Q: How does a binder cover exposed phenylalanine, leucine and methionine side chains without stranding the arginine and glutamate beside them? That is the problem at this site on dihydrodipicolinate reductase from Rhodobacterales.

Target: MCPKTNRFPPTVNAMSVPMALVLVMSLATPCWAQGTQNIRTRDEFLALVEGARLSTLGMVMRIRGDGSITGRAFGTPLRGTWDWSDTYFCSALRFGGRNHARNCQTVMVISHTLRMTEDEGRGLFTDFWLRR

Starting nanobody: QVQLVESGGGLVQAGDSLRLSCAASGLTFSSSVMGWFRQAPGREREFVASIDWNGGSTYGTDSVKGRFAISRDNAKNTMYLQMNSLKPEDTAVYYCAAALRGASIPLFHYWGQGTQVTVSS

Here is the predicted structure of the unmutated complex.
Amino acid sequence: MCPKTNRFPPTVNAMSVPMALVLVMSLATPCWAQGTQNIRTRDEFLALVEGARLSTLGMVMRIRGDGSITGRAFGTPLRGTWDWSDTYFCSALRFGGRNHARNCQTVMVISHTLRMTEDEGRGLFTDFWLRR
Amino acid sequence: QVQLVESGGGLVQAGDSLRLSCAASGLTFSSSVMGWFRQAPGREREFVASIDWNGGSTYGTDSVKGRFAISRDNAKNTMYLQMNSLKPEDTAVYYCAAALRGASIPLFHYWGQGTQVTVSS
């Protein structure tokens, strides 16, 4: 697991070229090779998504602490509800005149995206870019 | 691997009809929600119509309601879009897409390459 403060050090410009080279090697050690974080609690999840726009191809949505979801997909309104159950984000969406049954998803941070994997992690995934 | 292949596009005049087909392979078609989308030059891709896995529930956006009809034949793994009373504003590349049953809409994970429809006035 990457430490949560893997940007280090923030004041690198005070160093000489040899020290900068050493710091580059330290920053090159493999945080990216481990670059995932599972989101296991409602509070962790809300810390990421509340106030943010989640976007993917043709879709943007907002997930709010009151259990609501709003957005648009492909020029059509998107609405829904969500709750957190066990370690899962569980949502029920309405799009294109269709209500979809509640589906519970694992949530993982991969670099700057949020991966939601359906069917409690067994299904298809969608990567969302977060924009605050 | 999933493949969706659209066909039936072409150049027509306003008022004409076209029927688009989407042939699917590599997925359980009878368990998939199918949809039609379109993208006109310089515009974002937009939703047109959808049909549930058994054909019992369909939806079309207001701009196409009454003119376009979506249908499916699960025995042939094929979805259709009958487009009547075509208008120049219907000019676009038309895409088929599939979402598996139980998926959170609008998670259409599978997409065709598109077929061009051009409606001249």

A: It has to balance nonpolar burial with polar pairing. All structures and binding outcomes here are computed, not measured. Numbering runs sequentially along each chain, without an antibody scheme, and residues are the binder's unless called the target's.

Q: I'm tempted to drop S57W + Y59H. Would I miss a better binder?

A: No, drop it; predicted binding declines. In CDR2, Ser57 makes a backbone hydrogen bond to target Arg98, and Tyr59 lies against target Gly96 and Gly97. The mutant has no reliable pose, so its contacts are unknown.

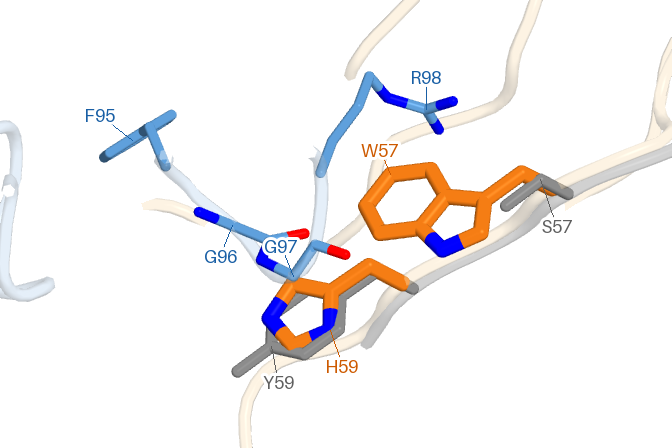
S57W + Y59H overlaid on the earlier pose near target Gly96 and Arg98, with old side chains gray, new ones orange and target residues blue. Dashes in these pictures mark polar contacts in a single prediction; a bond that most other predictions lack is treated as absent in the text.

Q: How does Y59D + G102A compare with the baseline?

A: It is predicted to underperform. Besides Tyr59, it replaces CDR3's Gly102, whose backbone bonds to target Asn103. Again, no trustworthy pose emerges to explain the result.

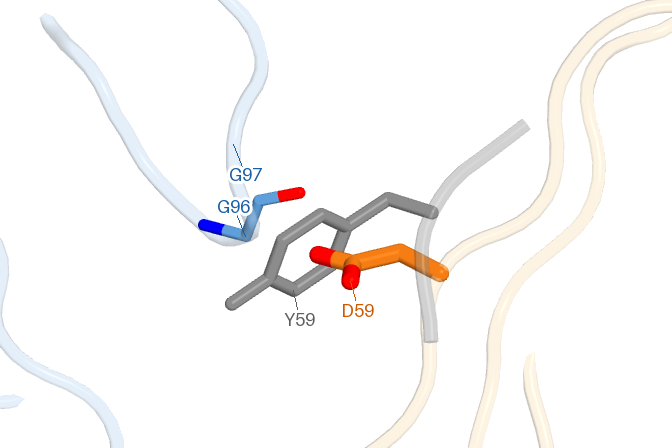
Y59D beside target Gly96 and Gly97.

Q: Any binding benefit from Y59P + L100W?

A: None; it's a predicted liability. Trp100 in CDR3 rests on target Leu124, which leucine only grazes. But Pro59 leaves the target glycines, and Ser50 and Ser57 lose their bonds to target Arg98. Tyrosine's flat ring may suit that exposed backbone.

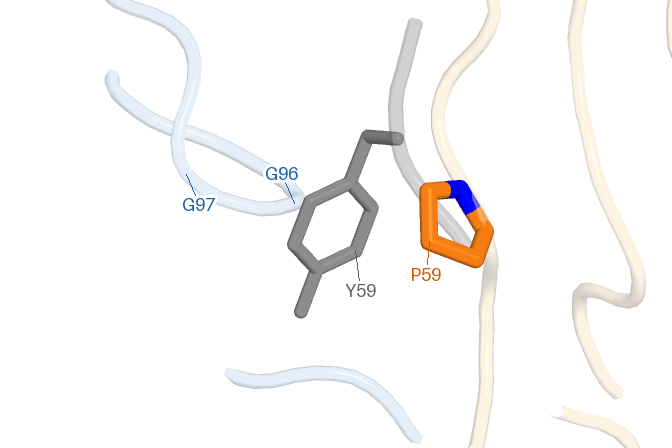
Y59P beside target Gly96 and Gly97.

Q: Would binding be better or worse after L100Y + G102L?

A: Neither; it is expected to be similar. Neither new residue holds a steady contact. The bond from Gly102 to target Asn103 goes, but Ala103 gains a backbone bond to target His100, perhaps compensating.

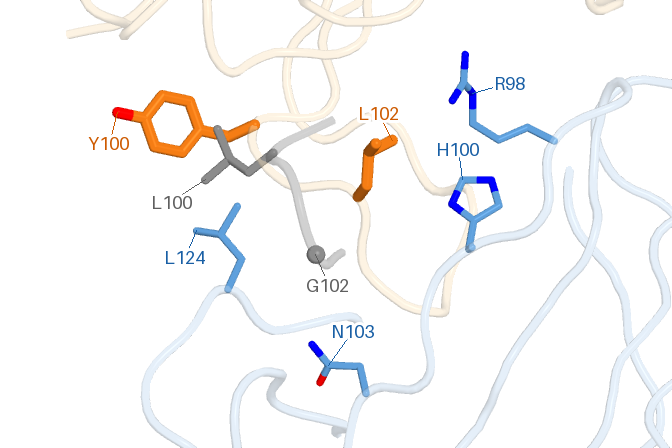
L100Y + G102L near target His100, Asn103 and Leu124.

Q: Can I leave G55D + S104A off the panel?

A: Keep it; it is predicted to bind better and becomes the baseline. In CDR3, Ala104 keeps serine's backbone bond to target Glu118 and adds packing against target Asn103, Gln105 and Glu118, while Ile105 reaches target Met59. A methyl may fit more snugly here, though Asp55, without a steady contact in CDR2, could contribute indirectly.

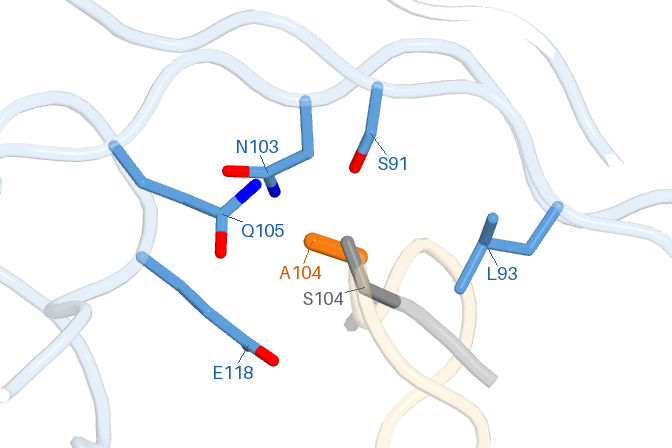
S104A among target Asn103, Gln105 and Glu118.

Q: Evaluate I51R + S57N against that baseline.

A: Modelled binding is weaker. Ile51 only brushes target Arg98, and Arg51 makes no lasting contact. Asn57 loses serine's hydrogen bonds to that arginine, as does nearby Ser50, which plausibly explains the decline.

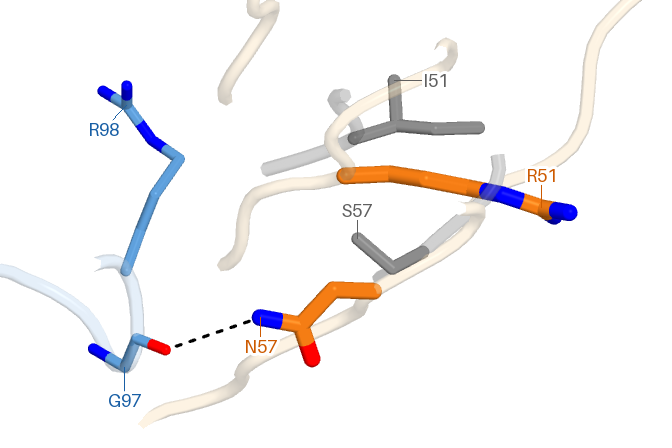
I51R + S57N near target Gly97 and Arg98.

Q: Is anything gained from R101L + L107A?

A: Yes, a predicted benefit, so both CDR3 changes carry forward. Arg101 has no steady partner, whereas Leu101 packs against target Phe95 and Arg98, its backbone bonding to target His100. Ala107 gives up leucine's packing on target Met59 and Thr126. The pose shifts, moving framework Phe37 and Arg45 from target Phe74 to target Leu57, so the gain may reflect the whole rearrangement.

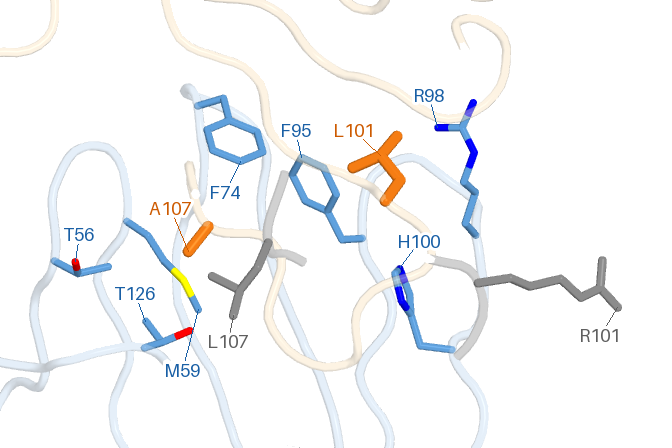
R101L + L107A near target Met59, Phe95, Arg98 and Thr126.

Q: Better or worse with D52S + A104S?

A: Worse, by prediction. Ser52 forfeits the salt bridge that Asp52 in CDR2 now makes with target Arg98. Ser104 keeps alanine's contacts, but Ile105 slips off target Met59. Either change could be responsible.

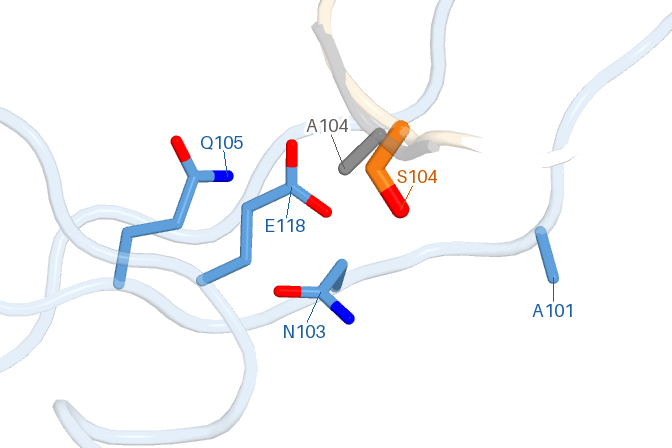
A104S beside target Asn103 and Glu118.

Q: Would dropping A104V + F108I cost me a better binder?

A: No; predicted binding falls sharply. Val104 still touches target Asn103 and Glu118 but loses the backbone bond to the latter, and His109 loses its bond to target Thr126. Ile108 in CDR3 stays against target Phe74, as phenylalanine does. Branching at 104 may crowd the loop.

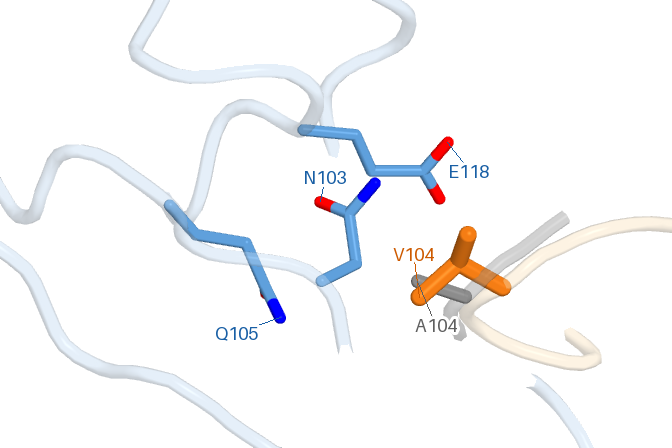
A104V beside target Asn103, Gln105 and Glu118.

Q: How does V33R + N54L measure up?

A: It is expected to outperform the baseline, and replaces it. In CDR1, Arg33 extends valine's contact with target Phe74 to target Phe95. In CDR2, Leu54 packs along target Arg98, which asparagine hardly reaches. Longer carbon stretches probably cover more surface, although Leu101 loses its hold on target Phe95 and His100.

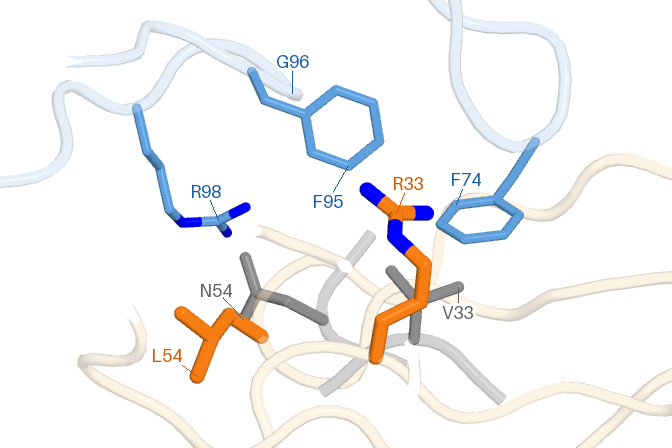
V33R + N54L near target Phe74, Phe95 and Arg98.

Q: Does R33Y + P106R bring any benefit?

A: None; it's a large predicted liability. Tyr33 keeps target Phe74 but loses target Phe95. Pro106 in CDR3 nestles among target Met59, Leu78 and Phe95; arginine there bonds to target His100 but leaves target Leu78. A long, charged chain probably suits this greasy patch poorly.

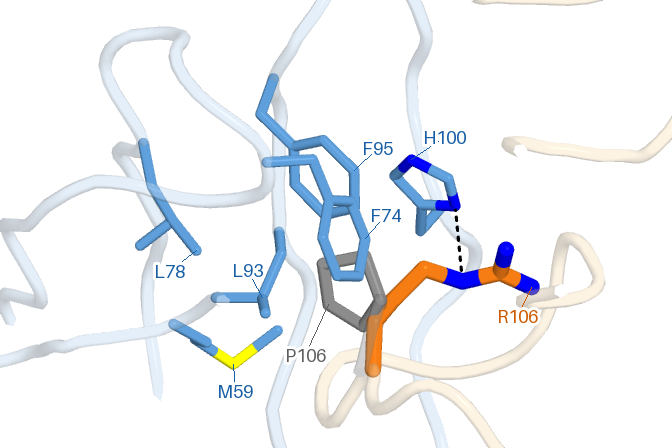
P106R among target Met59, Leu78, Phe95 and His100.

Q: Would D52L + Y110F strengthen or weaken binding?

A: Neither, in the model. Leu52 loses the salt bridge to target Arg98, while Leu101 regains contact with target Arg98 and His100. Phe110 in CDR3, like tyrosine, only skims target Leu124. The bridge seems dispensable in this combination.

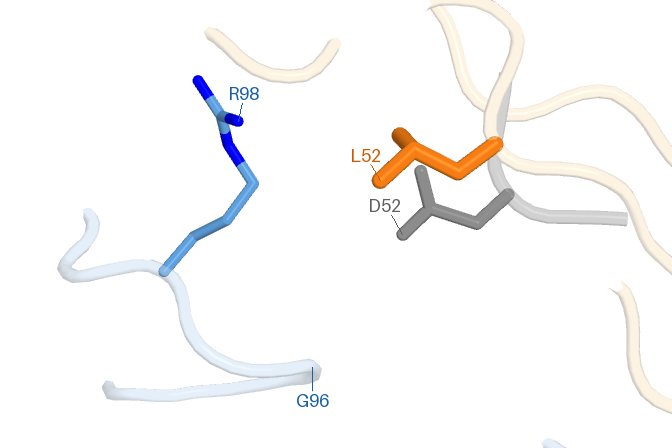
D52L near target Gly96 and Arg98.

Q: I'm inclined to skip L54R + A104I. Should I?

A: Yes; predicted binding drops steeply. Arg54 replaces leucine's packing with a positive charge beside target Arg98, presumably a repulsion. Ile104 keeps its bond to target Glu118, but neighbouring Ala103 loses its own to target His100, again suggesting crowding.

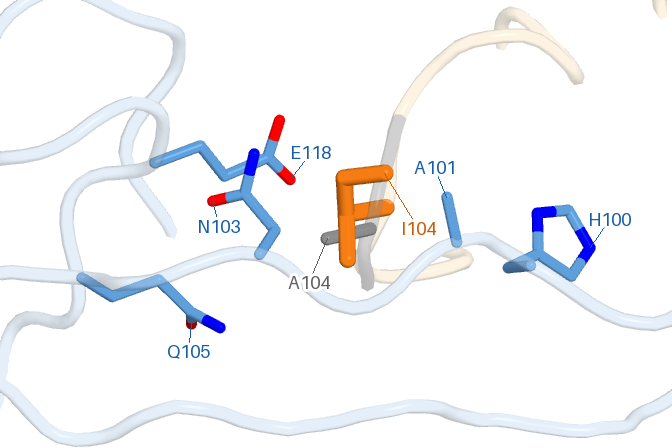
A104I near target His100, Asn103 and Glu118.

Q: Assess S50E + L100V against the baseline.

A: It is predicted to fall short. Glu50 presses on target Phe74, which serine scarcely touches, and Arg33 loses that ring. Val100 keeps leucine's contact with target Leu124. A carboxylate against an aromatic ring may be the cost.

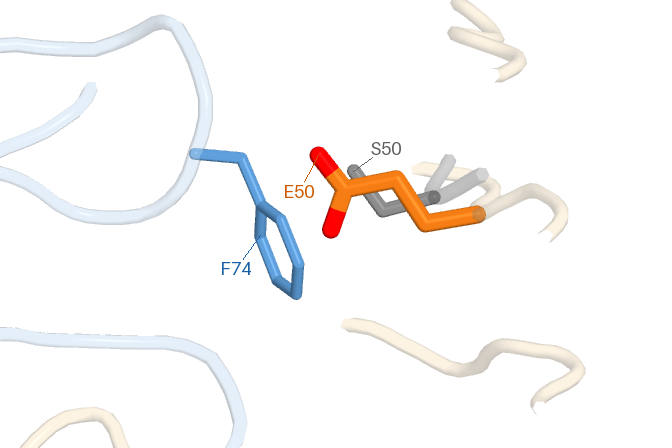
S50E beside target Phe74.

Q: Any advantage in R33V + L54S?

A: None; computed binding weakens. Val33 touches target Phe74 but not target Phe95, and Phe47 loses target Phe74. Ser54 trades packing on target Arg98 for a hydrogen bond, which apparently doesn't repay the lost coverage.

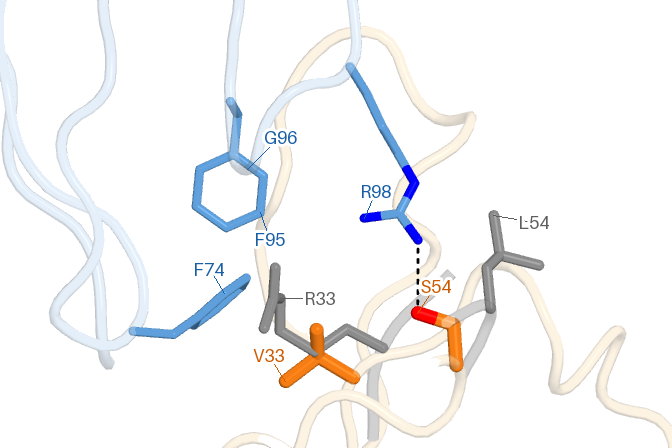
R33V + L54S near target Phe74, Phe95 and Arg98.

Q: Is binding better or worse after P106F + F108L?

A: Far worse, as modelled. Phe106 leaves target Leu78 and Phe95 for a patch including target Met61, Met116 and Phe128, and Ala103 loses its bond to target His100. Leu108 still meets target Phe74. The large ring seems to displace the loop.

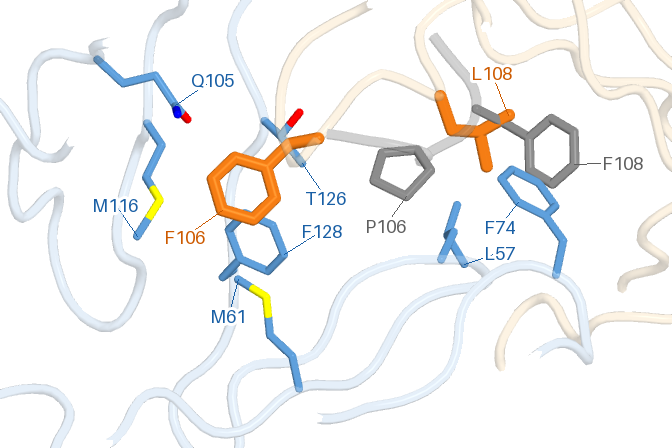
P106F + F108L, with the old binder overlaid on the new pose, near target Met61, Phe74 and Phe128.

Q: Would I miss anything by dropping D55Y + P106L?

A: No; it is predicted to bind much more weakly. Tyr55 reaches target Arg98, which aspartate doesn't steadily touch, but Leu106 loses target Met59 and Leu78. Leucine is nonpolar too, so proline's compact, rigid shape may be what matters.

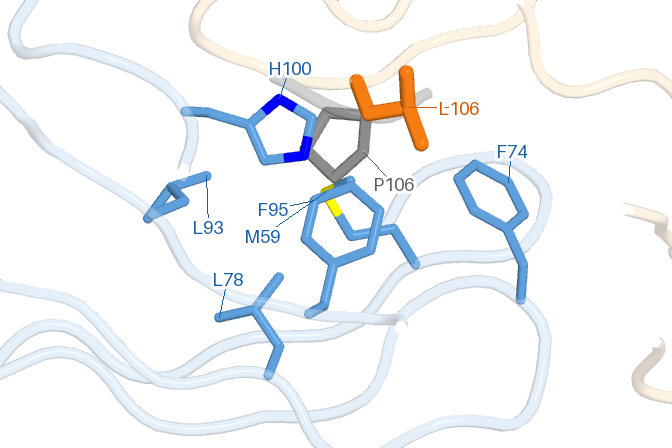
P106L among target Met59, Phe74, Leu78 and Phe95.

Q: How does L54P + Y110F fare against the baseline?

A: It is predicted to do better and is carried forward. Pro54 has less contact with target Arg98 than leucine, but Asp55 now forms a salt bridge there, and Leu101 regains target Arg98 and His100. Phe110 still only grazes target Leu124. Proline may reshape CDR2 helpfully, though it is never tested alone.

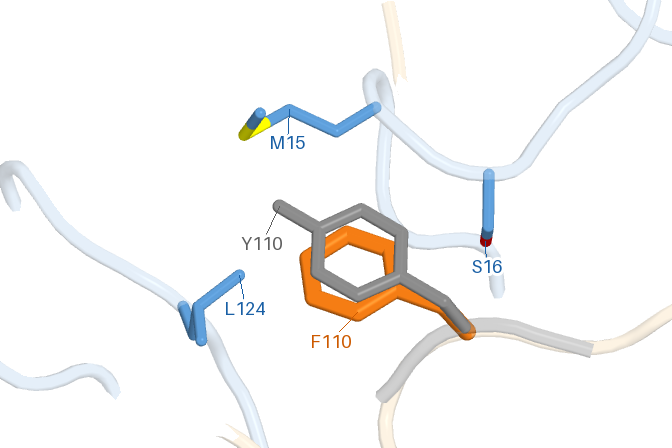
Y110F near target Leu124, with the old binder overlaid on the new pose.

Q: Which design comes out on top?

A: That last mutant, with a confidently modelled interface and far better predicted binding than the start. It carries V33R + N54P + G55D + R101L + S104A + L107A + Y110F.

Final nanobody: QVQLVESGGGLVQAGDSLRLSCAASGLTFSSSRMGWFRQAPGREREFVASIDWPDGSTYGTDSVKGRFAISRDNAKNTMYLQMNSLKPEDTAVYYCAAALLGAAIPAFHFWGQGTQVTVSS

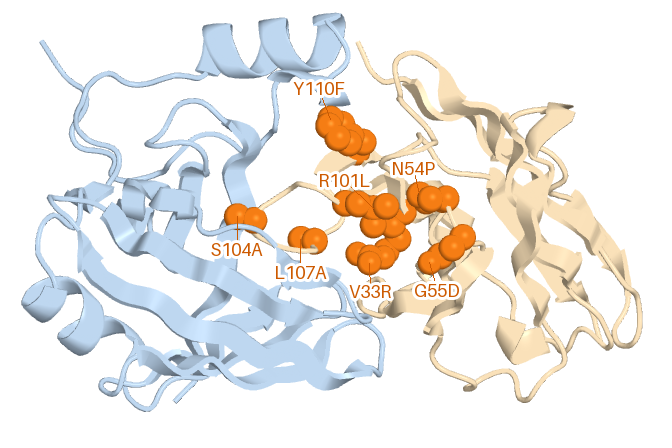
The final complex, target pale blue and binder pale orange, with side chains that differ from the start as orange spheres.

Q: So what does this target want from a binder?

A: The predictions favor nonpolar cover with polar anchors around it, though paired changes leave individual credit uncertain. Ile105 and a compact Pro106 cover target Met59, with the proline and Arg33 meeting target Phe95. Aromatic Phe37, Phe47 and Phe108 surround target Phe74, while Tyr59 lies on target Gly96.

CDR3's backbone bonds to target His100 and Glu118, with small alanine favored at 104, and His109 bonds to target Thr126. Target Arg98 takes leucine packing from 101 and acidic partners at 52 and 55, although the bridge from 52 can be spared in one mutant.

The predictions argue against replacing Pro106 or Tyr59, branched side chains at 104, glutamate at 50 and a positive charge at 54.